# Tuning a minibinder against a molybdenum cofactor biosynthesis protein

The target is a bacterial molybdenum cofactor biosynthesis protein, or possibly one domain of it.

Target sequence: MAKVTGIARREKLRGEIETIDSVYIDEKTGLAGDIRGTALNRQVTLLSQNSWNDVCHELNAQIPWTYRRANILIENIDFLHRSGYEIQVGEVILEVTRETDPCPRMDEQFDGLTEALMSNWRGGVCCNVKKGGDVKLGSIVKILV

Starting binder: QMPKYWLFLEKSSKSEPFYTKEEAIRAALERGYDRFQVDAPDDDDEAKAELFDANGRVVQVYR

Predicted starting complex, target first:
Amino acid sequence: MAKVTGIARREKLRGEIETIDSVYIDEKTGLAGDIRGTALNRQVTLLSQNSWNDVCHELNAQIPWTYRRANILIENIDFLHRSGYEIQVGEVILEVTRETDPCPRMDEQFDGLTEALMSNWRGGVCCNVKKGGDVKLGSIVKILV
Amino acid sequence: QMPKYWLFLEKSSKSEPFYTKEEAIRAALERGYDRFQVDAPDDDDEAKAELFDANGRVVQVYR
């Protein structure tokens, strides 16, 4: 089953990434403590562990998933390559709005990373928060179609 | 090159990609949208989305 295996946030643009075991997600302010949580249509970003593994394999490297700077890492999930559908993450309901736009800054951390993430929505998805709640490591994830 | 501007009709999470902001705005106005949002390319220092009215004027900016 799909489940949460990582949670990360950043208090400031270009600030250090903090990984945490649990967090509250709010409909207006997104993931608690995250600088981007109020950004409509991209309040929370989700990354597939499967996709991240494919990127690491392509680059022949072991790269920390936080280099992507997503909020929630999920194992055993393949995101649909479209917008407008919902994903349940523990108590939280998220609505997918678009694929992420990988930032060239990631190449500063590992050469070739930005380009590798552009294929097949491997960079993850942006979401709006439809219903807030608590999320923790091990929270069950379901695509709601 | 991939499109980096995303058009959203207000009250919809469905998006449509465009190569430029002007193309997204023009498409929304030609379709008669009363209110629509265009997301700009993500920039770690400044990312924004803009909500437009039926005349193509910005009515809200999101960071």
């Amino acid at each position: 089953m799909a489940k949460v295996t990582g949670i990360a946030r950043r208090e400031k643009l270009r600030g250090e990434i903090e990984t945490i075991d649990s967090v509250y997600i709010d409909e207006k302010t997104g993931l608690a403590g995250d600088i981007r949580g109020t950004a409509l249509n991209r309040q929370v970003t989700l990354l597939s562990q499967n996709s991240w593994n494919d990127v690491c394999h392509e680059l022949n490297a072991q790269i920390p998933w936080t280099y992507r700077r997503a909020n929630i890492l999920i194992e055993n999930i393949d995101f649909l390559h479209r917008s407008g559908y919902e994903i349940q993450v523990g108590e939280v309901i998220l609505e997918v709005t678009r694929e992420t736009d990988p930032c060239p800054r990631m190449d500063e951390q590992f050469d070739g990373l930005t380009e590798a993430l552009m294929s097949n929505w491997r960079g993850g998805v942006c979401c709006n928060v439809k219903k807030g709640g608590d999320v923790k490591l091990g929270s069950i994830v379901k695509i709601l179609v | 090159q991939m499109p980096k501007y995303w058009l959203f009709l207000e009250k919809s999470s469905k998006s449509e990609p465009f190569y430029t902001k002007e193309e997204a705005i023009r498409a929304a106005l030609e379709r008669g949208y009363d209110r629509f949002q265009v997301d700009a390319p993500d920039d770690d220092d400044e990312a924004k989305a803009e909500l437009f009215d039926a005349n193509g004027r910005v009515v809200q900016v999101y960071r």

All structures and binding outcomes here come from computation, and none has been measured.

## 1. D44→T/R63→N

If the binder is edited by D44→T/R63→N, it is predicted to bind less strongly. Both swaps remove a charge from a loop, but neither the start nor the mutant docks convincingly, so no contact explains the drop. The starting design remains the incumbent.

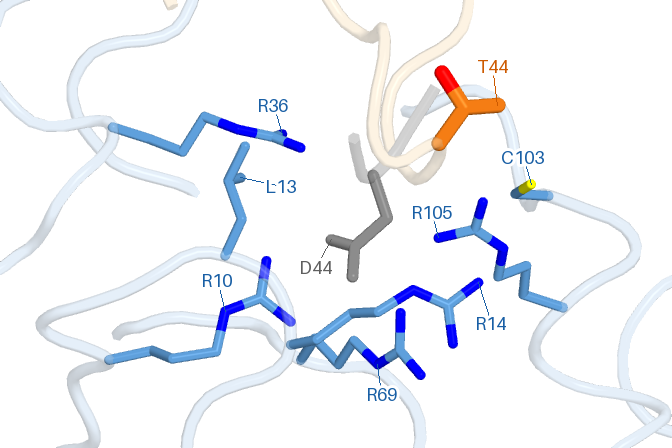
D44→T near target R14, R36 and R105, with the old side chain gray, the new one orange and target residues blue. The close-ups each come from a single predicted structure, whose polar contacts are dashed; only those that persist from model to model count as bonds in the text.

## 2. Q37→R

The Q37→R mutant is predicted to bind tighter and becomes the incumbent. The binder now has a defined placement, in which R37, on its third strand, lies against target L40 and hydrogen-bonds to that residue's backbone. Arginine's long stem and hydrogen-donating tip probably suit this double role.

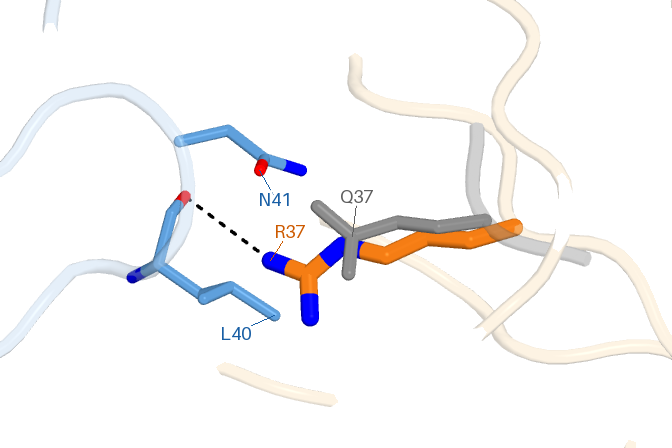
Q37→R beside target L40 and N41.

## 3. S15→P/E46→G

With S15→P/E46→G present, the binder's predicted hold loosens greatly, and its placement becomes uncertain. Binder S15 had hydrogen-bonded through its backbone to target S83 and also bonded to the backbone of target T97, whereas binder E46 only grazed the target. Proline lacks both a hydroxyl and a backbone NH, making it the likelier culprit.

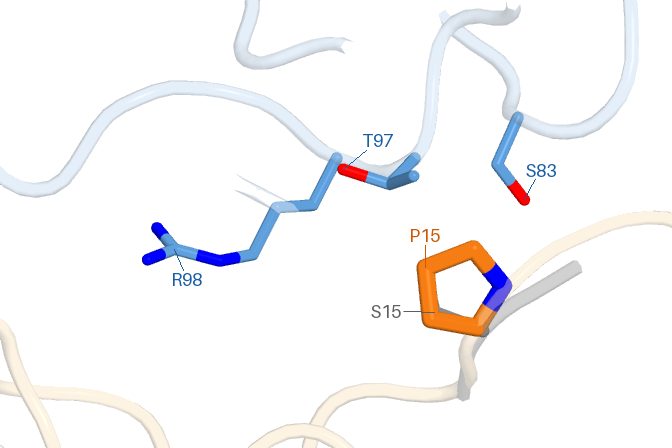
S15→P overlaid on the incumbent's pose, with target S83, T97 and R98.

## 4. S13→D/R37→K

When introduced together, S13→D/R37→K severely impair predicted binding, leaving no reliable docking. Binder S13, in a loop, had hydrogen-bonded to target E95 and N128, and aspartate may be repelled by that glutamate. Lysine may also fail to reproduce arginine's contact with target L40, but the two effects cannot be separated.

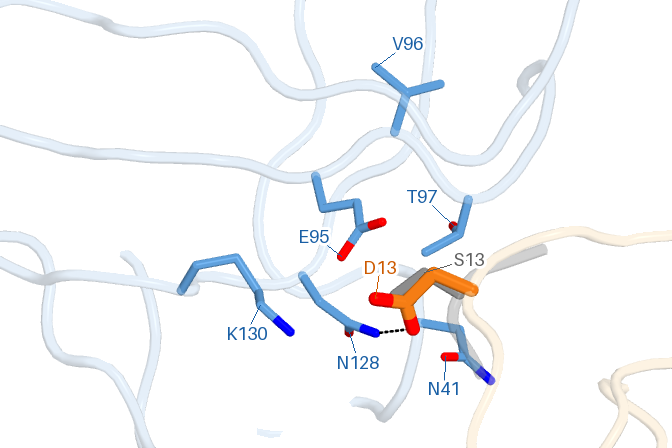
S13→D with target E95, T97 and N128.

## 5. F8→M/S13→V/S15→G/D45→Y

The modelled interface after F8→M/S13→V/S15→G/D45→Y is far less stable, with no clear arrangement. In the incumbent, F8 on the first strand rests on target N41 and T97, both serines make hydrogen bonds, and loop residue D45 contacts target L13 and the backbone of target R14. With all four disturbed, no single swap can take the blame.

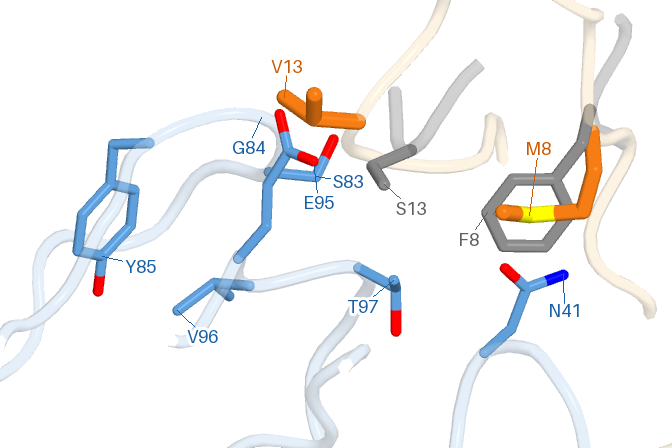
S13→V and F8→M superimposed on the incumbent's pose, near target N41, E95 and T97.

## 6. K4→R/E46→G

Given K4→R/E46→G, the binder is expected to bind more strongly, and both swaps are kept. On its first strand, K4 only brushed target D101, while R4 forms a salt bridge with it. Binder M2 and W6 also gain contacts with target P102 and E99, respectively.

The salt bridge is an appealing explanation, though glycine could help by freeing its loop. Since E46→G is tolerated here, suspicion of the proline in mutant 3 grows.

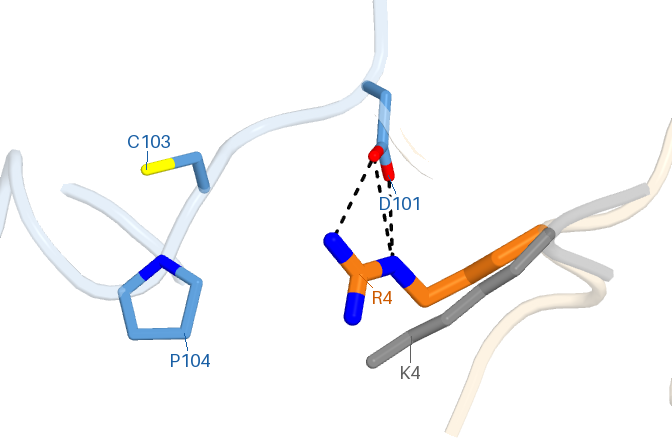
K4→R with target D101, C103 and P104.

## 7. L9→Q/A40→G/D42→S/D45→E

Against the incumbent, the L9→Q/A40→G/D42→S/D45→E mutant is computed to bind tighter, so all four swaps carry forward. Binder D42 had paired with target R42 and R98 but sat close to the negative charge of target D101. Serine gives up those salt bridges, keeps a backbone hydrogen bond to that aspartate and adds another bond to it.

The longer E45 reaches target R14 for a salt bridge, while binder positions 9 and 40 make no lasting contact. Relieved repulsion and the new ion pair may both contribute.

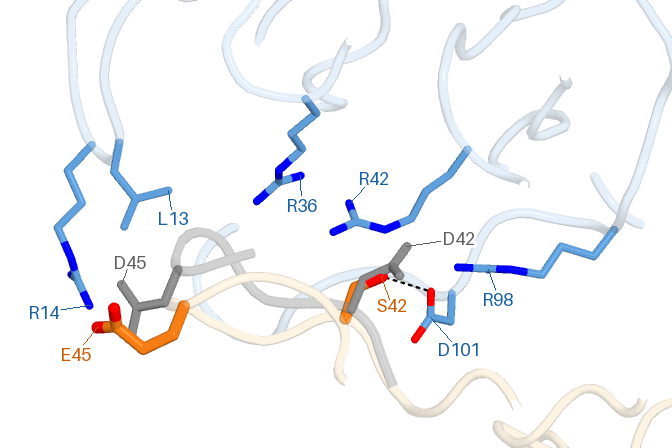
D42→S and D45→E among target R14, R42, R98 and D101.

## 8. M2→E/R4→E

Once M2→E/R4→E is present, the predicted hold loosens sharply and the binder finds no settled position. Its M2 had nestled against target E99 and D101, and its R4 had paired with the latter. Glutamates would bring negative charge to an already acidic patch, so repulsion is a reasonable reading.

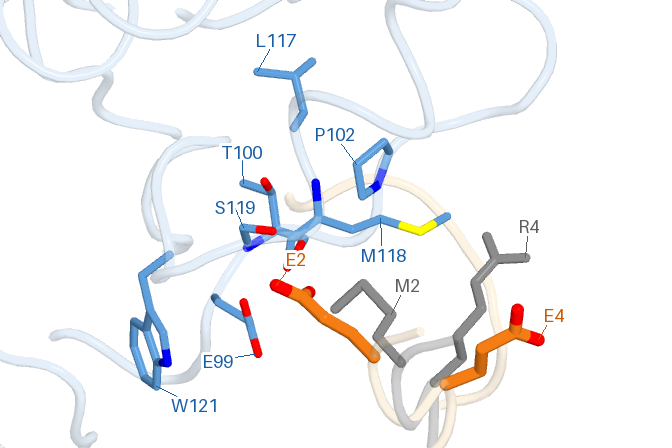
M2→E and R4→E placed on the incumbent's pose, near target E99, P102 and M118.

## 9. A47→F

Introducing A47→F has essentially no effect on predicted binding. The ring leans on target R42, which the loop alanine only skimmed, and binder M2 picks up contact with target P102. Extra contact need not bring a gain, and the incumbent keeps its alanine.

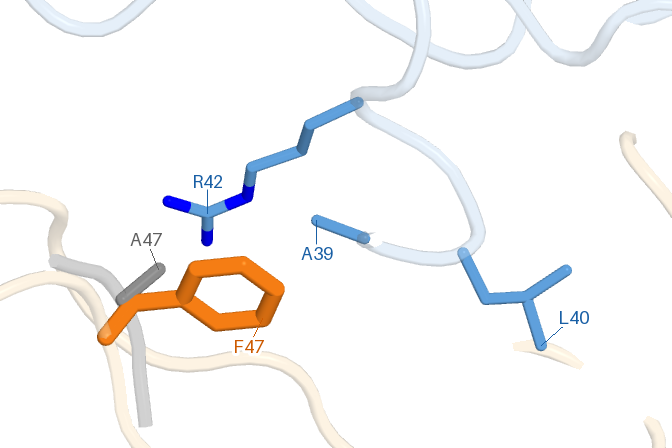
A47→F beside target A39, L40 and R42.

## 10. E45→K

After E45→K, the interface is predicted to be much less stable. This lone swap replaces the salt-bridge partner of target R14 with a positive charge, and the docking becomes unreliable. Attraction has probably turned into repulsion.

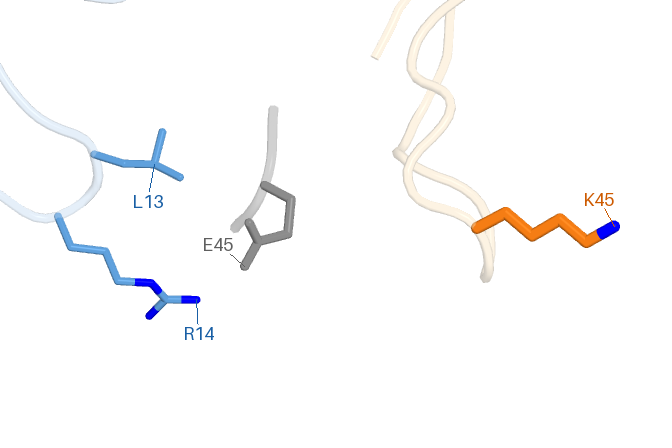
E45→K overlaid on the incumbent's pose, with target L13 and R14.

## 11. R4→E/E45→D

If the binder takes R4→E/E45→D, it is expected to bind far less strongly. The original residues form salt bridges with target D101 and R14, respectively, and the mutant has no trustworthy placement. Charge reversal at binder position 4 is the stronger suspect, because earlier incumbents docked with aspartate at 45.

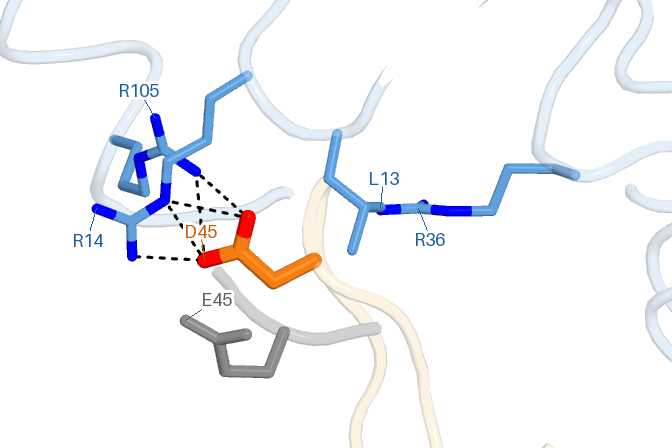
E45→D with target L13, R14, R36 and R105.

## 12. D43→T/A54→S

The D43→T/A54→S mutant binds tighter in the prediction and takes over as incumbent. Binder position 43 trades faint contact with target R36 and C103 for faint contact with target P104, while position 54 has no steady partner before or after. These loop contacts do not explain the gain.

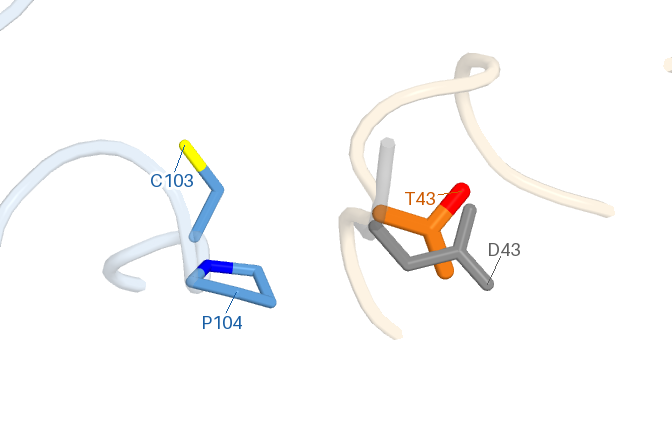
D43→T near target C103 and P104.

## 13. W6→E/F8→Q/S42→V/D44→F

With W6→E/F8→Q/S42→V/D44→F in place, the modelled hold loosens drastically and no definite pose remains. The binder loses two rings from its first strand, the S42 hydroxyl facing target D101, and the D44 salt bridge to target R14. Any of these losses could matter.

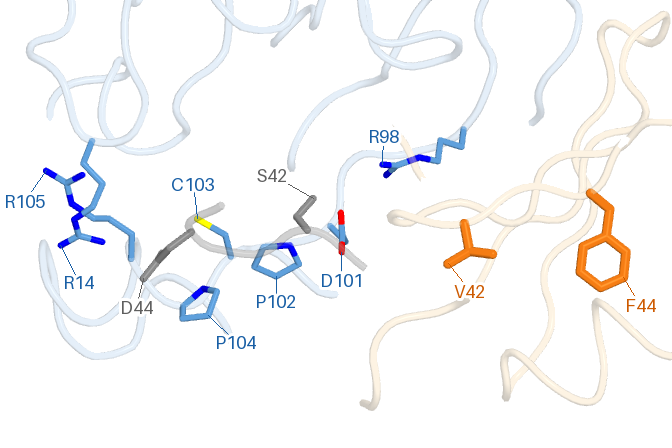
D44→F and S42→V set onto the incumbent's pose, with target R14, R98 and D101.

## 14. S13→A/K14→M

When introduced into the binder, S13→A/K14→M greatly impairs predicted binding. Alanine still touches target E95 but cannot make serine's hydrogen bonds to target E95 and N128. Binder position 14 merely skims target S83 and G84 either way, so the missing hydroxyl is the likelier cause, although it is not tested alone.

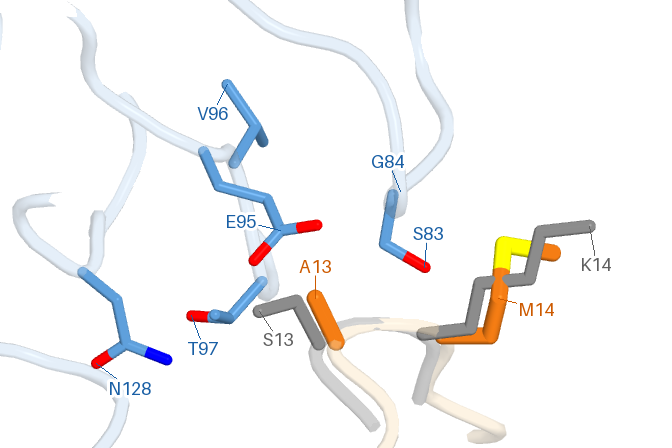
S13→A and K14→M with target S83, G84, E95 and N128.

## 15. W6→E

The computed interface after W6→E alone is far less stable, with no dependable docking. Tryptophan had spread its ring against target R98 and D101. Glutamate probably costs that packing while adding an acid near target E99 and D101.

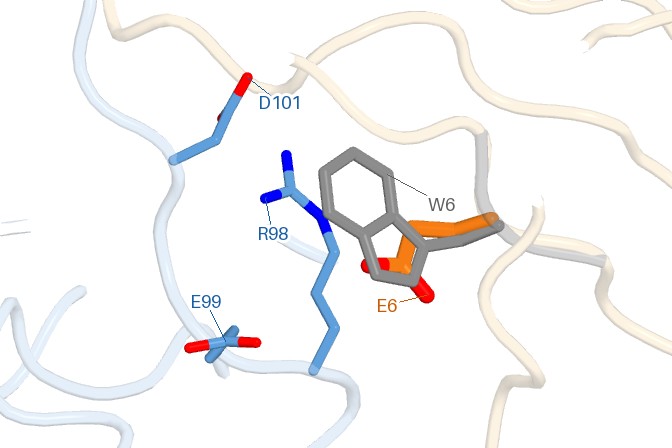
W6→E superimposed on the incumbent's pose, with target R98, E99 and D101.

## 16. W6→E/R37→K

Edited by W6→E/R37→K, the binder is predicted to bind much less strongly and again lacks a clear placement. Its R37 had rested on target L40, but since W6→E is so damaging alone, this mutant says little about lysine.

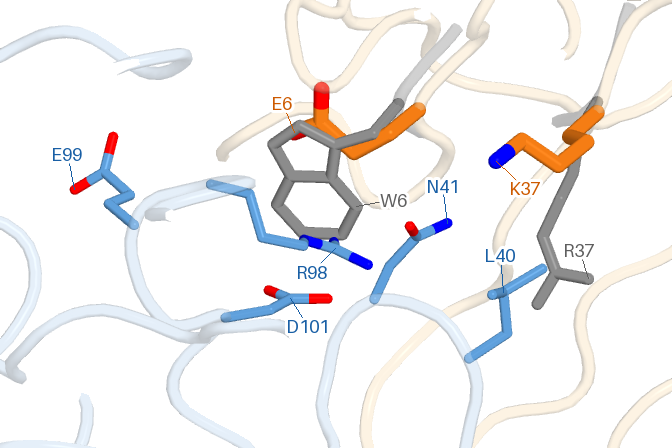
W6→E and R37→K with target L40, R98 and D101.

## 17. R4→K/W6→F/S15→P/R37→Q

Compared with the incumbent, the R4→K/W6→F/S15→P/R37→Q mutant is predicted to bind far more weakly, with no settled pose. It undoes the helpful arginine beside target L40, shrinks the ring against target R98 and repeats the suspect proline. Binder R4 by now only grazes target D101 and P102, so its swap may matter least.

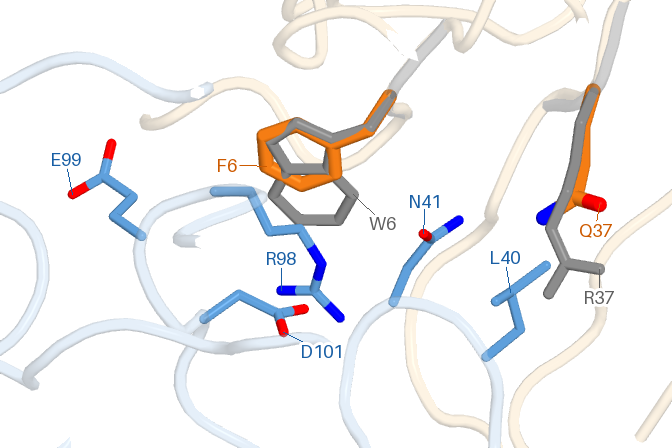
R37→Q and W6→F overlaid on the incumbent's pose, with target L40, N41, R98 and D101.

## 18. F8→L

Provided F8→L is present, the binder's hold is expected to loosen greatly. Phenylalanine had covered target N41 and T97, whereas leucine hardly reaches the former. Binder S13 also loses its hydrogen bond to target N128, and a new backbone bond from binder A47 to target R42 does not compensate. The ring may help seat the nearby loop.

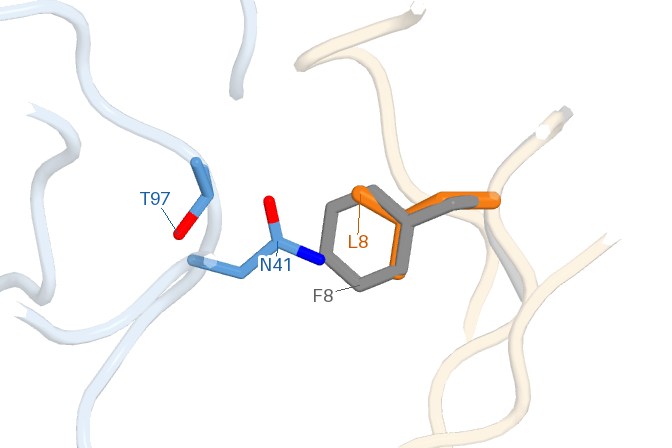
F8→L beside target N41 and T97.

## 19. R37→Y

The interface after R37→Y is less stable in the model. Tyrosine still lies against target L40, but binder D39, on the same strand, loses its hydrogen bond to target N41. The bulky ring may disturb its neighbour's alignment.

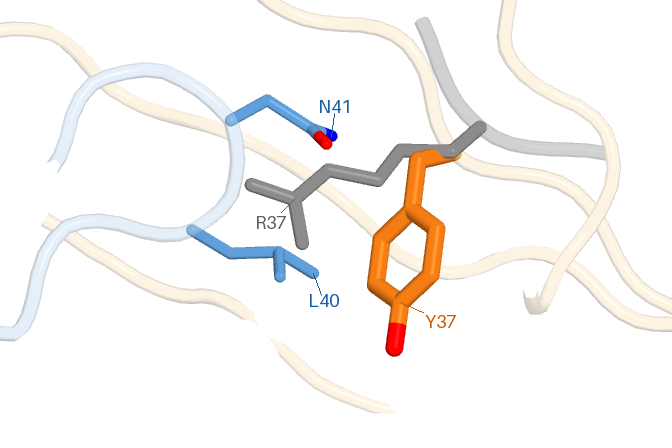
R37→Y beside target L40 and N41.

## What the target wants from a binder

The best design is mutant 12, which carries K4→R/L9→Q/Q37→R/A40→G/D42→S/D43→T/D45→E/E46→G/A54→S. It has a confidently modelled interface and is predicted to bind far better than the start.

Final binder: QMPRYWLFQEKSSKSEPFYTKEEAIRAALERGYDRFRVDGPSTDEGAKAELFDSNGRVVQVYR

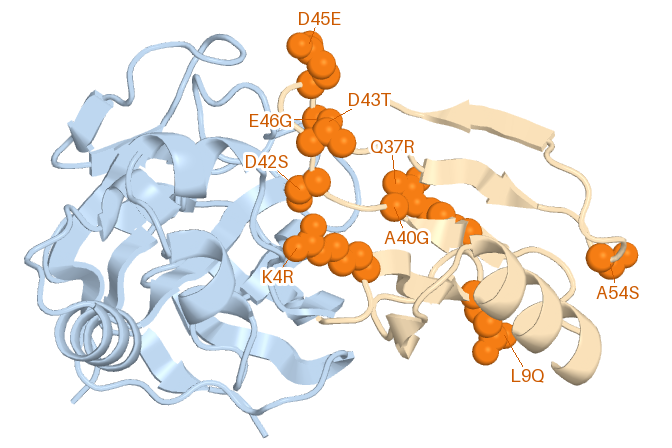
The final complex, with the target pale blue, the binder pale orange and side chains that differ from the start as orange spheres.

The predictions favor large aromatics on the binder's first strand: W6 against target R98 and D101, and F8 against target N41 and T97. On the third strand they favor arginine at 37, over glutamine or tyrosine, against target L40, with binder D39 bonding to target N41.

In the binder's loops, they favor small hydrogen-bonding side chains, though this evidence comes from combined swaps: S13 for target E95 and N128, S15 for target S83 and T97, and S42 for target D101. Binder M2 adds packing against target E99, D101 and M118, and alanine suffices at 47 beside target R42.

They also favor matched charges, with arginine at binder position 4 near target D101 and acids at 44 and 45 near target R14, although of these only D44 shows a salt bridge in the final model. The changes to avoid are acids near the target's E99–D101 stretch, lysine at binder position 45, loss of either aromatic ring and, probably, proline at 15 or loss of the hydroxyl at 13.